A tryptophan, large and flat, sits in a helix on one face of thioredoxin from Enterobacterales, close to leucines, isoleucines and several positively charged residues. Here a nanobody is varied against that face. All structures and binding effects described are computed, and none has been measured.

Target sequence: MLDHYTVALEQWKGKQVYLNFWSASCGGCLAEMAALDKLSQQYPQDIVVVAINTDPQQVDISPLLAQRNISYPVIRDQLGITQERYQVIGTPTSFMIDRNGKVTELHQGARNEKDLTLLFQQWATGA

Starting nanobody: DVQLVESGGGLVQPGGSLRLSCAASESISNYAIMAWYRQGPGEQRELVAVIILDLPGIYADSVKGRFTISRDNAKNMVYLLMSNLRPEDTAVYYCNRFYRDPWGQGTQVTVSS

The two are predicted to dock like this:
Amino acid sequence: MLDHYTVALEQWKGKQVYLNFWSASCGGCLAEMAALDKLSQQYPQDIVVVAINTDPQQVDISPLLAQRNISYPVIRDQLGITQERYQVIGTPTSFMIDRNGKVTELHQGARNEKDLTLLFQQWATGA
Amino acid sequence: DVQLVESGGGLVQPGGSLRLSCAASESISNYAIMAWYRQGPGEQRELVAVIILDLPGIYADSVKGRFTISRDNAKNMVYLLMSNLRPEDTAVYYCNRFYRDPWGQGTQVTVSS
């Protein structure tokens, strides 16, 4: 069962979605968090960041998210069903989903803040 | 581009169940996000349930615990299982990928004694 962090469904209407698979033991994932949170707040009308946590059920991720002041929604894939089906074999892995709900890019690995910033800037202006 | 055909609606008593189906004209595996919407008489169309990839659904508060969204990419289908139906659930139900025209004709659900 996914943990249901509060997600207002209307916030997703008409937006592009950056879907990010991550785990608490993934250094590259943790290094991206601040930039993703900052960028999600810079483009609130264009992009929503949604994170899928891949840690086992017994790992409590709530303190980590609170300590880092993460504001974007985080959903848990505790059973690993989506990871297996979409062959997400490493973290971070991200999907860029356009305003039509269609995956336009799959990226494996971390991006540094400079690259994430350029990516979001270009993506927000190219609807 | 994609055509979506909703079915499975009907007249049902309060407390009853229905399963809505959505057949797609192209592979739904191209769409990470699929959703069900509903529109009651004189109301705006509202988002009811969202499914992202194969993750368990995300639901409007009014239907949590009663409705289940699912998808079968192999059969090119999206489903909405509705249980413990109430008169307030009466509406035309639509599936769609992100409020994109054109919408399908929808399927009518009527919950009344």

Numbering runs sequentially along each chain, without an antibody scheme. Every change is in the nanobody, and each mutant is compared with the parent sequence, the best design up to that point.

## Positions 30, 54 and 55

Q: What do N30→T in CDR1 and D54→E and L55→I in CDR2 do?

A: Together they are predicted to boost binding. T30 keeps the backbone hydrogen bond to target V103 and adds contact with target K102. The longer E54 retains the salt bridge to target R85 while reaching target Y86. I55 gives up target D77 but gains a backbone hydrogen bond to target T82. Any of these may contribute, and all three changes enter the parent sequence.

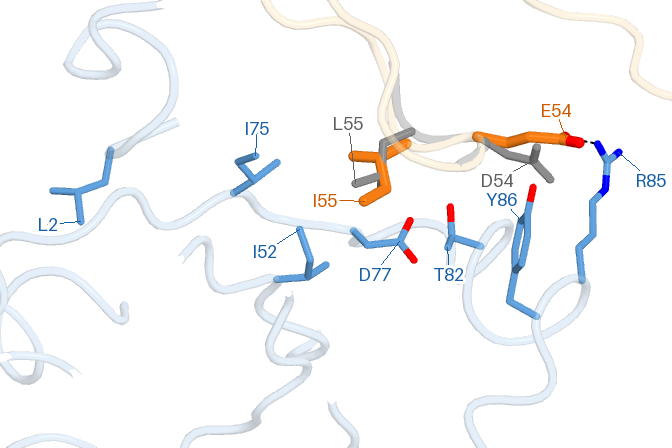
L55→I and D54→E near target T82, R85 and Y86, with old side chains gray, new ones orange and target residues blue. Only one of the repeated predictions is pictured each time, with dashes for its possible hydrogen bonds; the discussion ignores those that don't recur across predictions.

## Positions 53, 99 and 100

Q: What about L53→I, Y99→D and R100→H?

A: This mutant is predicted to diminish binding. In the parent sequence, L53 nestles among target L19, F21, T82 and Y86, while in CDR3, Y99 meets target K13 and R100 meets target R99. The mutant cannot be placed reliably, so which contacts suffer is unknown.

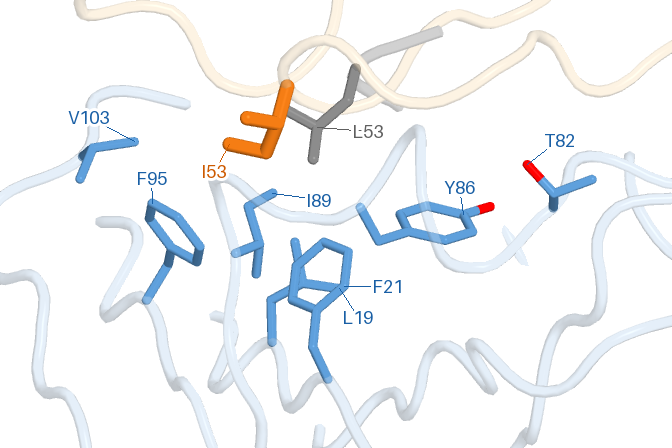
L53→I beside target L19, F21, T82 and Y86.

## Positions 30, 53 and 99

Q: How do T30→S, L53→P and Y99→A fare?

A: They are predicted to diminish binding sharply. The docking is uncertain, but each trims nonpolar surface from a contact: T30 with target K102, L53 with its hydrophobic patch, and Y99 with target K13. Proline may also distort CDR2.

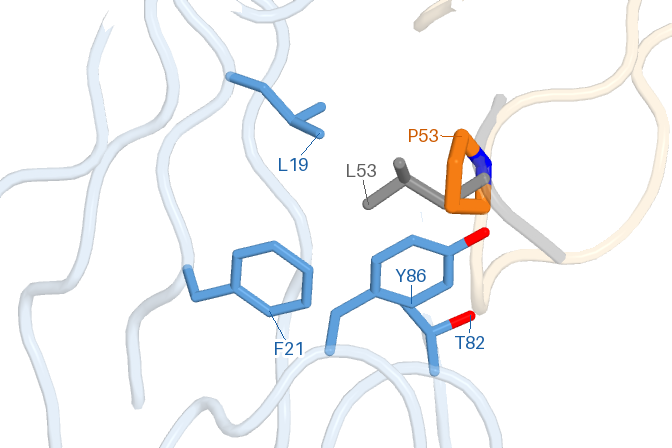
L53→P, overlaid on the parent pose, near target L19, F21, T82 and Y86.

## Positions 32 and 98

Q: What follows from A32→V with F98→L?

A: The pair is predicted to diminish binding. A32 ordinarily touches target I97 and hydrogen-bonds backbone to backbone with target G101, while F98 rests on target W12. That close backbone pairing may suit alanine particularly well, though no dependable model of the mutant confirms it.

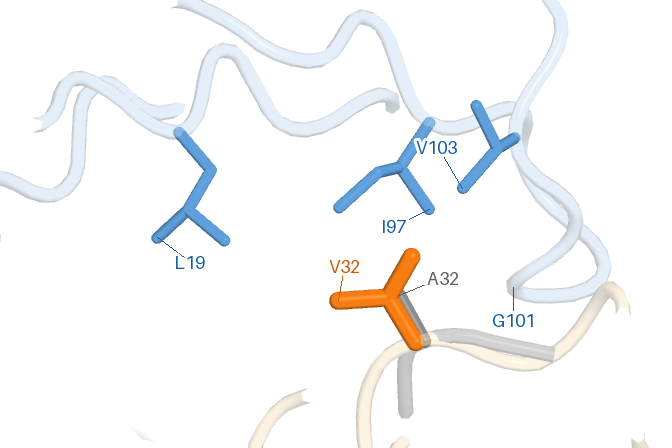
A32→V near target I97 and G101.

## Positions 31, 32 and 98

Q: And Y31→D, A32→V and F98→V?

A: This set is predicted to diminish binding greatly, with no clear docking position. Besides revisiting the previous two sites, it removes the Y31 ring from target K102. A charge opposite to lysine's apparently does not rescue the combination.

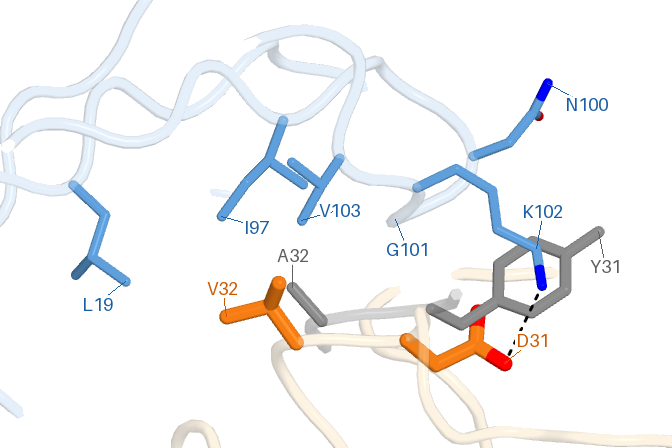
A32→V and Y31→D beside target I97, G101 and K102.

## Positions 59 and 100

Q: What happens with Y59→W and R100→K?

A: These changes are predicted to diminish binding. Y59 in CDR2 has no lasting target contact, and lysine preserves the charge of R100, which lies against target R99. The mutant's placement is unresolved, and the contacts leave the loss unexplained.

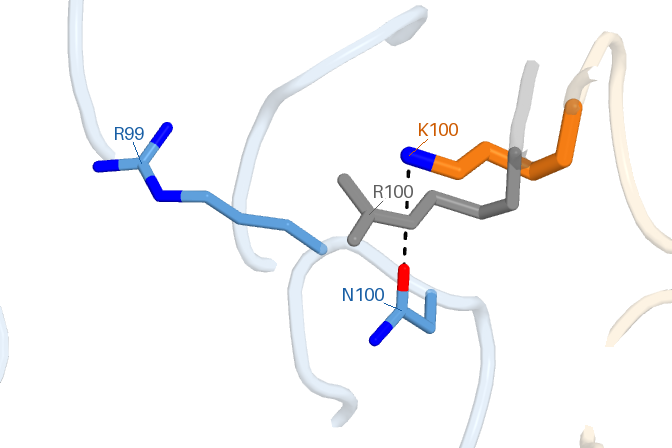
R100→K near target R99 and N100.

## Positions 53 and 98

Q: How does L53→I do alongside F98→A?

A: It is predicted to diminish binding in this pairing too. Isoleucine branches nearer the backbone and may fit the patch around target L19 and Y86 less well, while alanine lacks the ring that F98 sets against target W12. Without a trustworthy pose, either could be responsible.

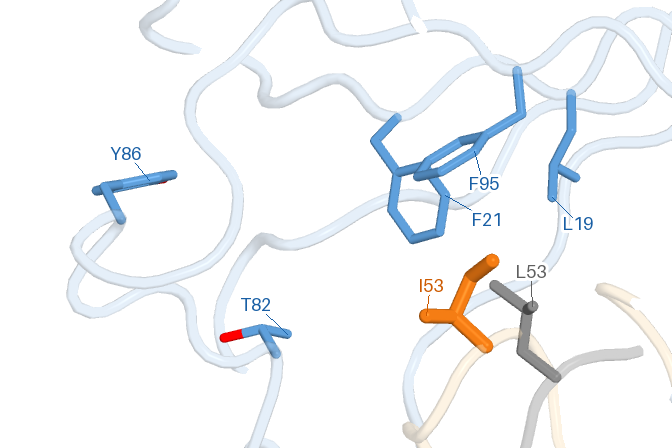
L53→I among target L19, F21, Y86 and F95.

## Positions 31 and 59

Q: What comes of Y31→K and Y59→G?

A: The mutant is predicted to diminish binding substantially. A positive charge replaces the ring beside target K102, and glycine may loosen the nanobody around position 59. Both explanations are tentative, since the complex is poorly defined.

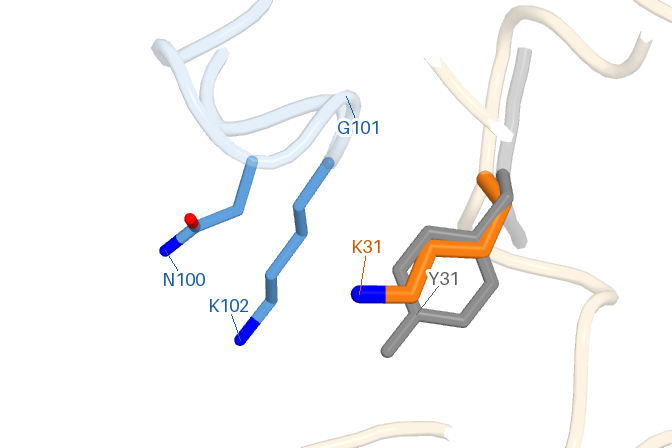
Y31→K beside target N100, G101 and K102.

## Positions 55 and 97

Q: What is the effect of I55→Y with R97→F?

A: The two are predicted to diminish binding markedly. I55 fits against target I52 and T82, where tyrosine could be too bulky, whereas R97 in CDR3 only grazes target N100. No firm arrangement emerges for the mutant.

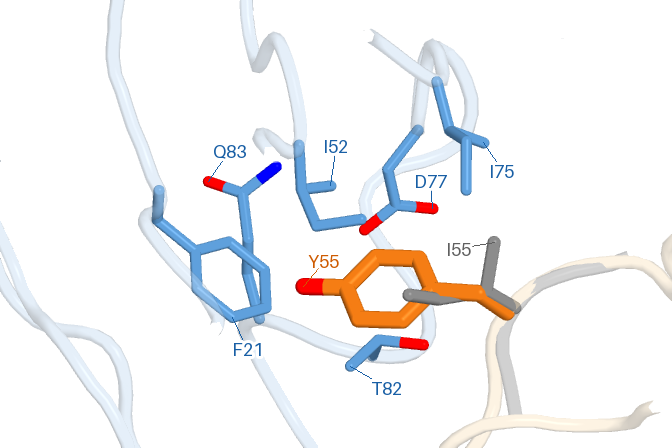
I55→Y, superimposed on the parent pose, near target F21, I52 and T82.

## Positions 50 and 98

Q: What do V50→I and F98→Q bring?

A: They are predicted to boost binding greatly. In CDR2, V50 only brushed target L9, whereas the larger I50 leans on target W12. Q98 trades phenylalanine's packing on that tryptophan for hydrogen bonds to the backbone of target W12, G14 and K15, and also touches target G14 and R99.

Elsewhere, nanobody I33 gains contact with target G101, and framework residues Y37 and R45 engage target K13. The changes may complement each other, one covering the ring while the other's amide satisfies exposed backbone. Both join the parent sequence.

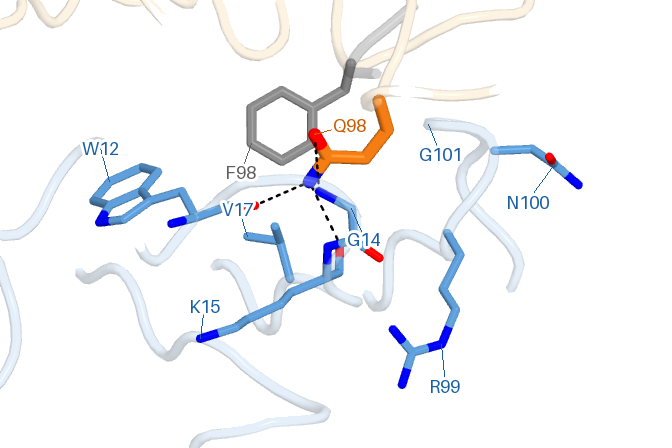
F98→Q beside target W12, G14, K15 and R99.

## Positions 58 and 100

Q: How about I58→V with R100→K?

A: This combination is predicted to boost binding. V58 in CDR2 keeps target L9, W12 and I75 but releases target Y5. K100 merely skims target R99 and N100, losing arginine's hydrogen bond to the latter, and nanobody R97 also eases off target N100.

Lost contacts do not explain a gain. Still, the result hints that Y59→W, or the different parent sequence, lay behind the earlier setback with R100→K. V58 and K100 are carried forward.

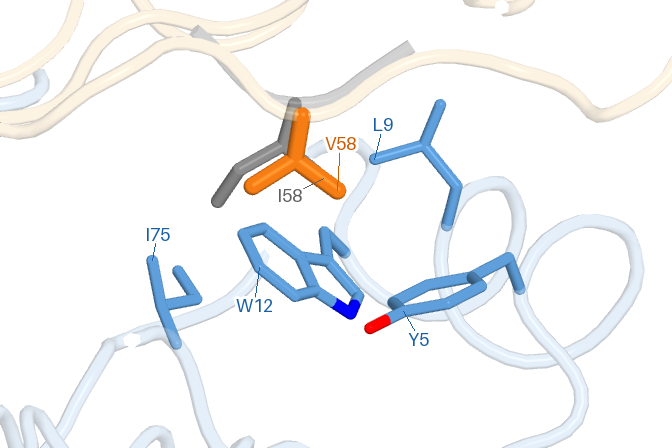
I58→V near target Y5, L9, W12 and I75.

## Positions 53, 54 and 99

Q: What results from L53→R, E54→D and Y99→N?

A: The trio is predicted to diminish binding severely, and its pose is in doubt. Arginine would bring charge among target L19, Y86 and F95, where leucine sits. Aspartate may fall short of E54's hydrogen bond to target Y86, and asparagine offers target K13 less surface than tyrosine.

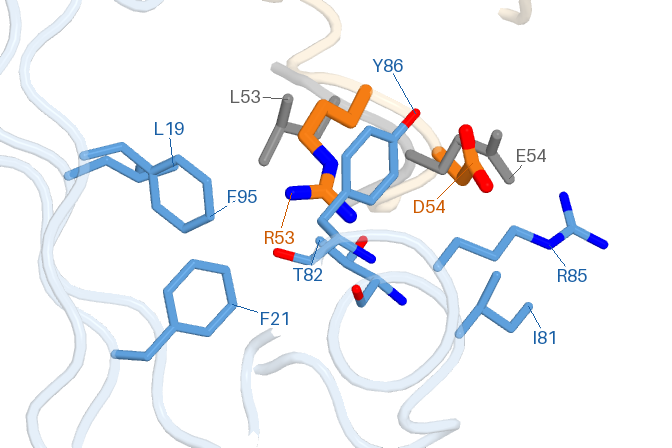
L53→R and E54→D, laid over the parent pose, near target L19, R85, Y86 and F95.

## Positions 32 and 54

Q: Where do A32→F and E54→S lead?

A: They are predicted to diminish binding steeply. Phenylalanine may disturb alanine's fit by target I97 and G101, and uncharged serine cannot form the salt bridge to target R85. The model is too uncertain to show either effect directly.

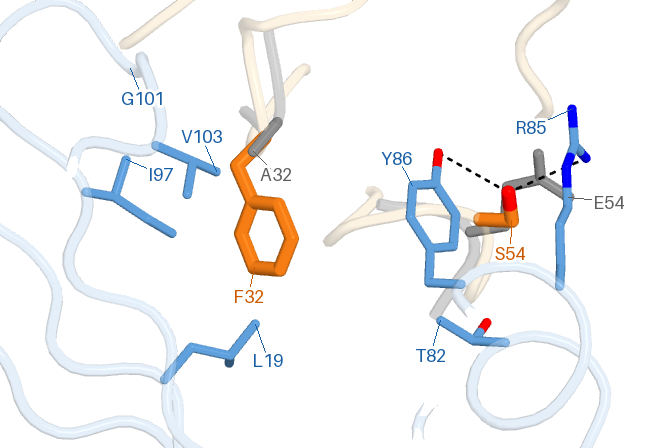
A32→F and E54→S near target I97, G101, R85 and Y86.

## Positions 97 and 98

Q: What do R97→N and Q98→V do in CDR3?

A: They are predicted to diminish binding by a wide margin. The nanobody shifts: N97 finds no stable partner, and V98, whose side chain cannot hydrogen-bond, moves onto target L9. Nanobody I33 leaves target V17, I97 and G101 for target W12, while L53 and I55 pick up target F21. This suggests that glutamine's bonds to the target backbone help hold the orientation.

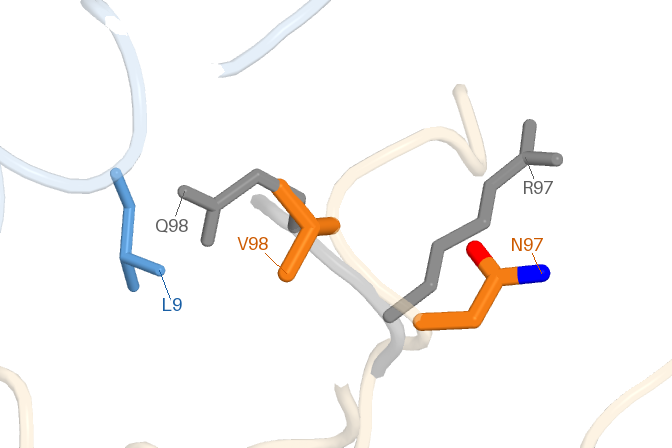
Q98→V and R97→N near target L9, with the parent nanobody laid onto the new pose.

## Positions 31, 32 and 99

Q: How do Y31→M, A32→S and Y99→W compare?

A: They are predicted to diminish binding heavily. The tyrosines against target K102 and K13 give way to differently shaped side chains, and serine puts a hydroxyl beside nonpolar target I97. With the docking unsettled, no single cause stands out.

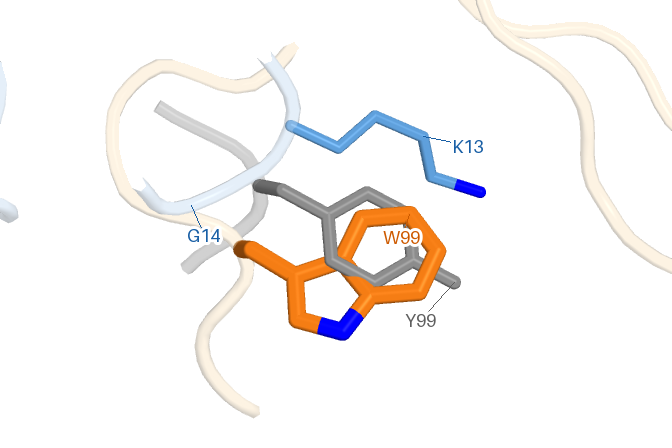
Y99→W, overlaid on the parent pose, beside target K13 and G14.

## Positions 31, 55 and 97

Q: What about Y31→Q, I55→F and R97→H?

A: This mutant is predicted to diminish binding considerably and cannot be positioned with confidence. Y31's ring leaves target K102, and R97 had little contact to lose. Phenylalanine, like tyrosine earlier, may crowd the space I55 fills among target L19, I52, I75 and T82.

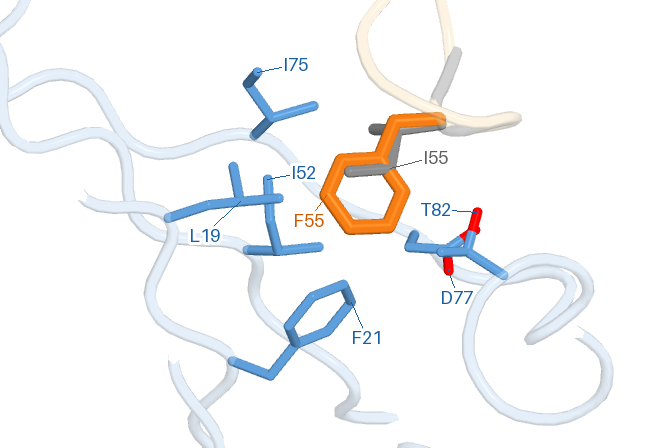
I55→F, superimposed on the parent pose, among target L19, I52, I75 and T82.

## The resulting design

The best design overall carries N30→T, V50→I, D54→E, L55→I, I58→V, F98→Q and R100→K. It is predicted to boost binding greatly over the start, with a confidently modelled interface.

Final nanobody: DVQLVESGGGLVQPGGSLRLSCAASESISTYAIMAWYRQGPGEQRELVAIIILEIPGVYADSVKGRFTISRDNAKNMVYLLMSNLRPEDTAVYYCNRQYKDPWGQGTQVTVSS

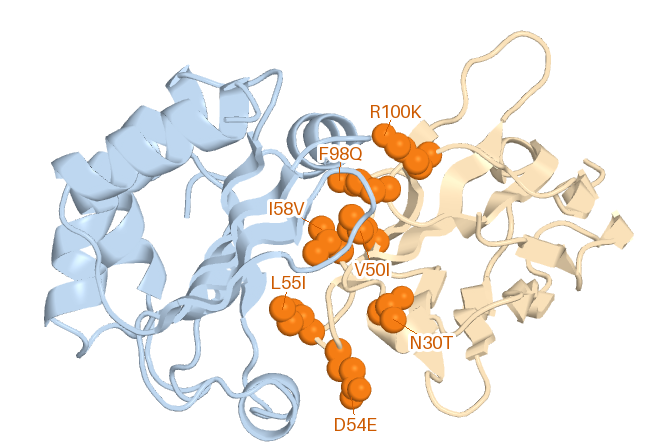
The whole final complex, with the target pale blue, the nanobody pale orange and the changed side chains as orange spheres.

## What this target wants

The predictions favor aliphatic side chains across CDR2: nanobody I50, I52 and V58 around target W12, and L53 and I55 on the patch around target L19 and T82. At the edge, they favor glutamate at nanobody position 54, reaching both target R85 and Y86.

They also favor hydrogen bonds to the target backbone, from nanobody Q98 to target W12 and K15, and from the backbone of nanobody A32 and I33 to target G101. Nanobody Y31 and Y99 supply rings against target K102 and K13.

In the nanobody, the predictions argue against replacing those tyrosines, A32 or L53, against rings at 55, shorter side chains at 54, and nonpolar replacements for Q98. Every mutant combines changes, so these preferences are inferred from groups and no position is tested alone.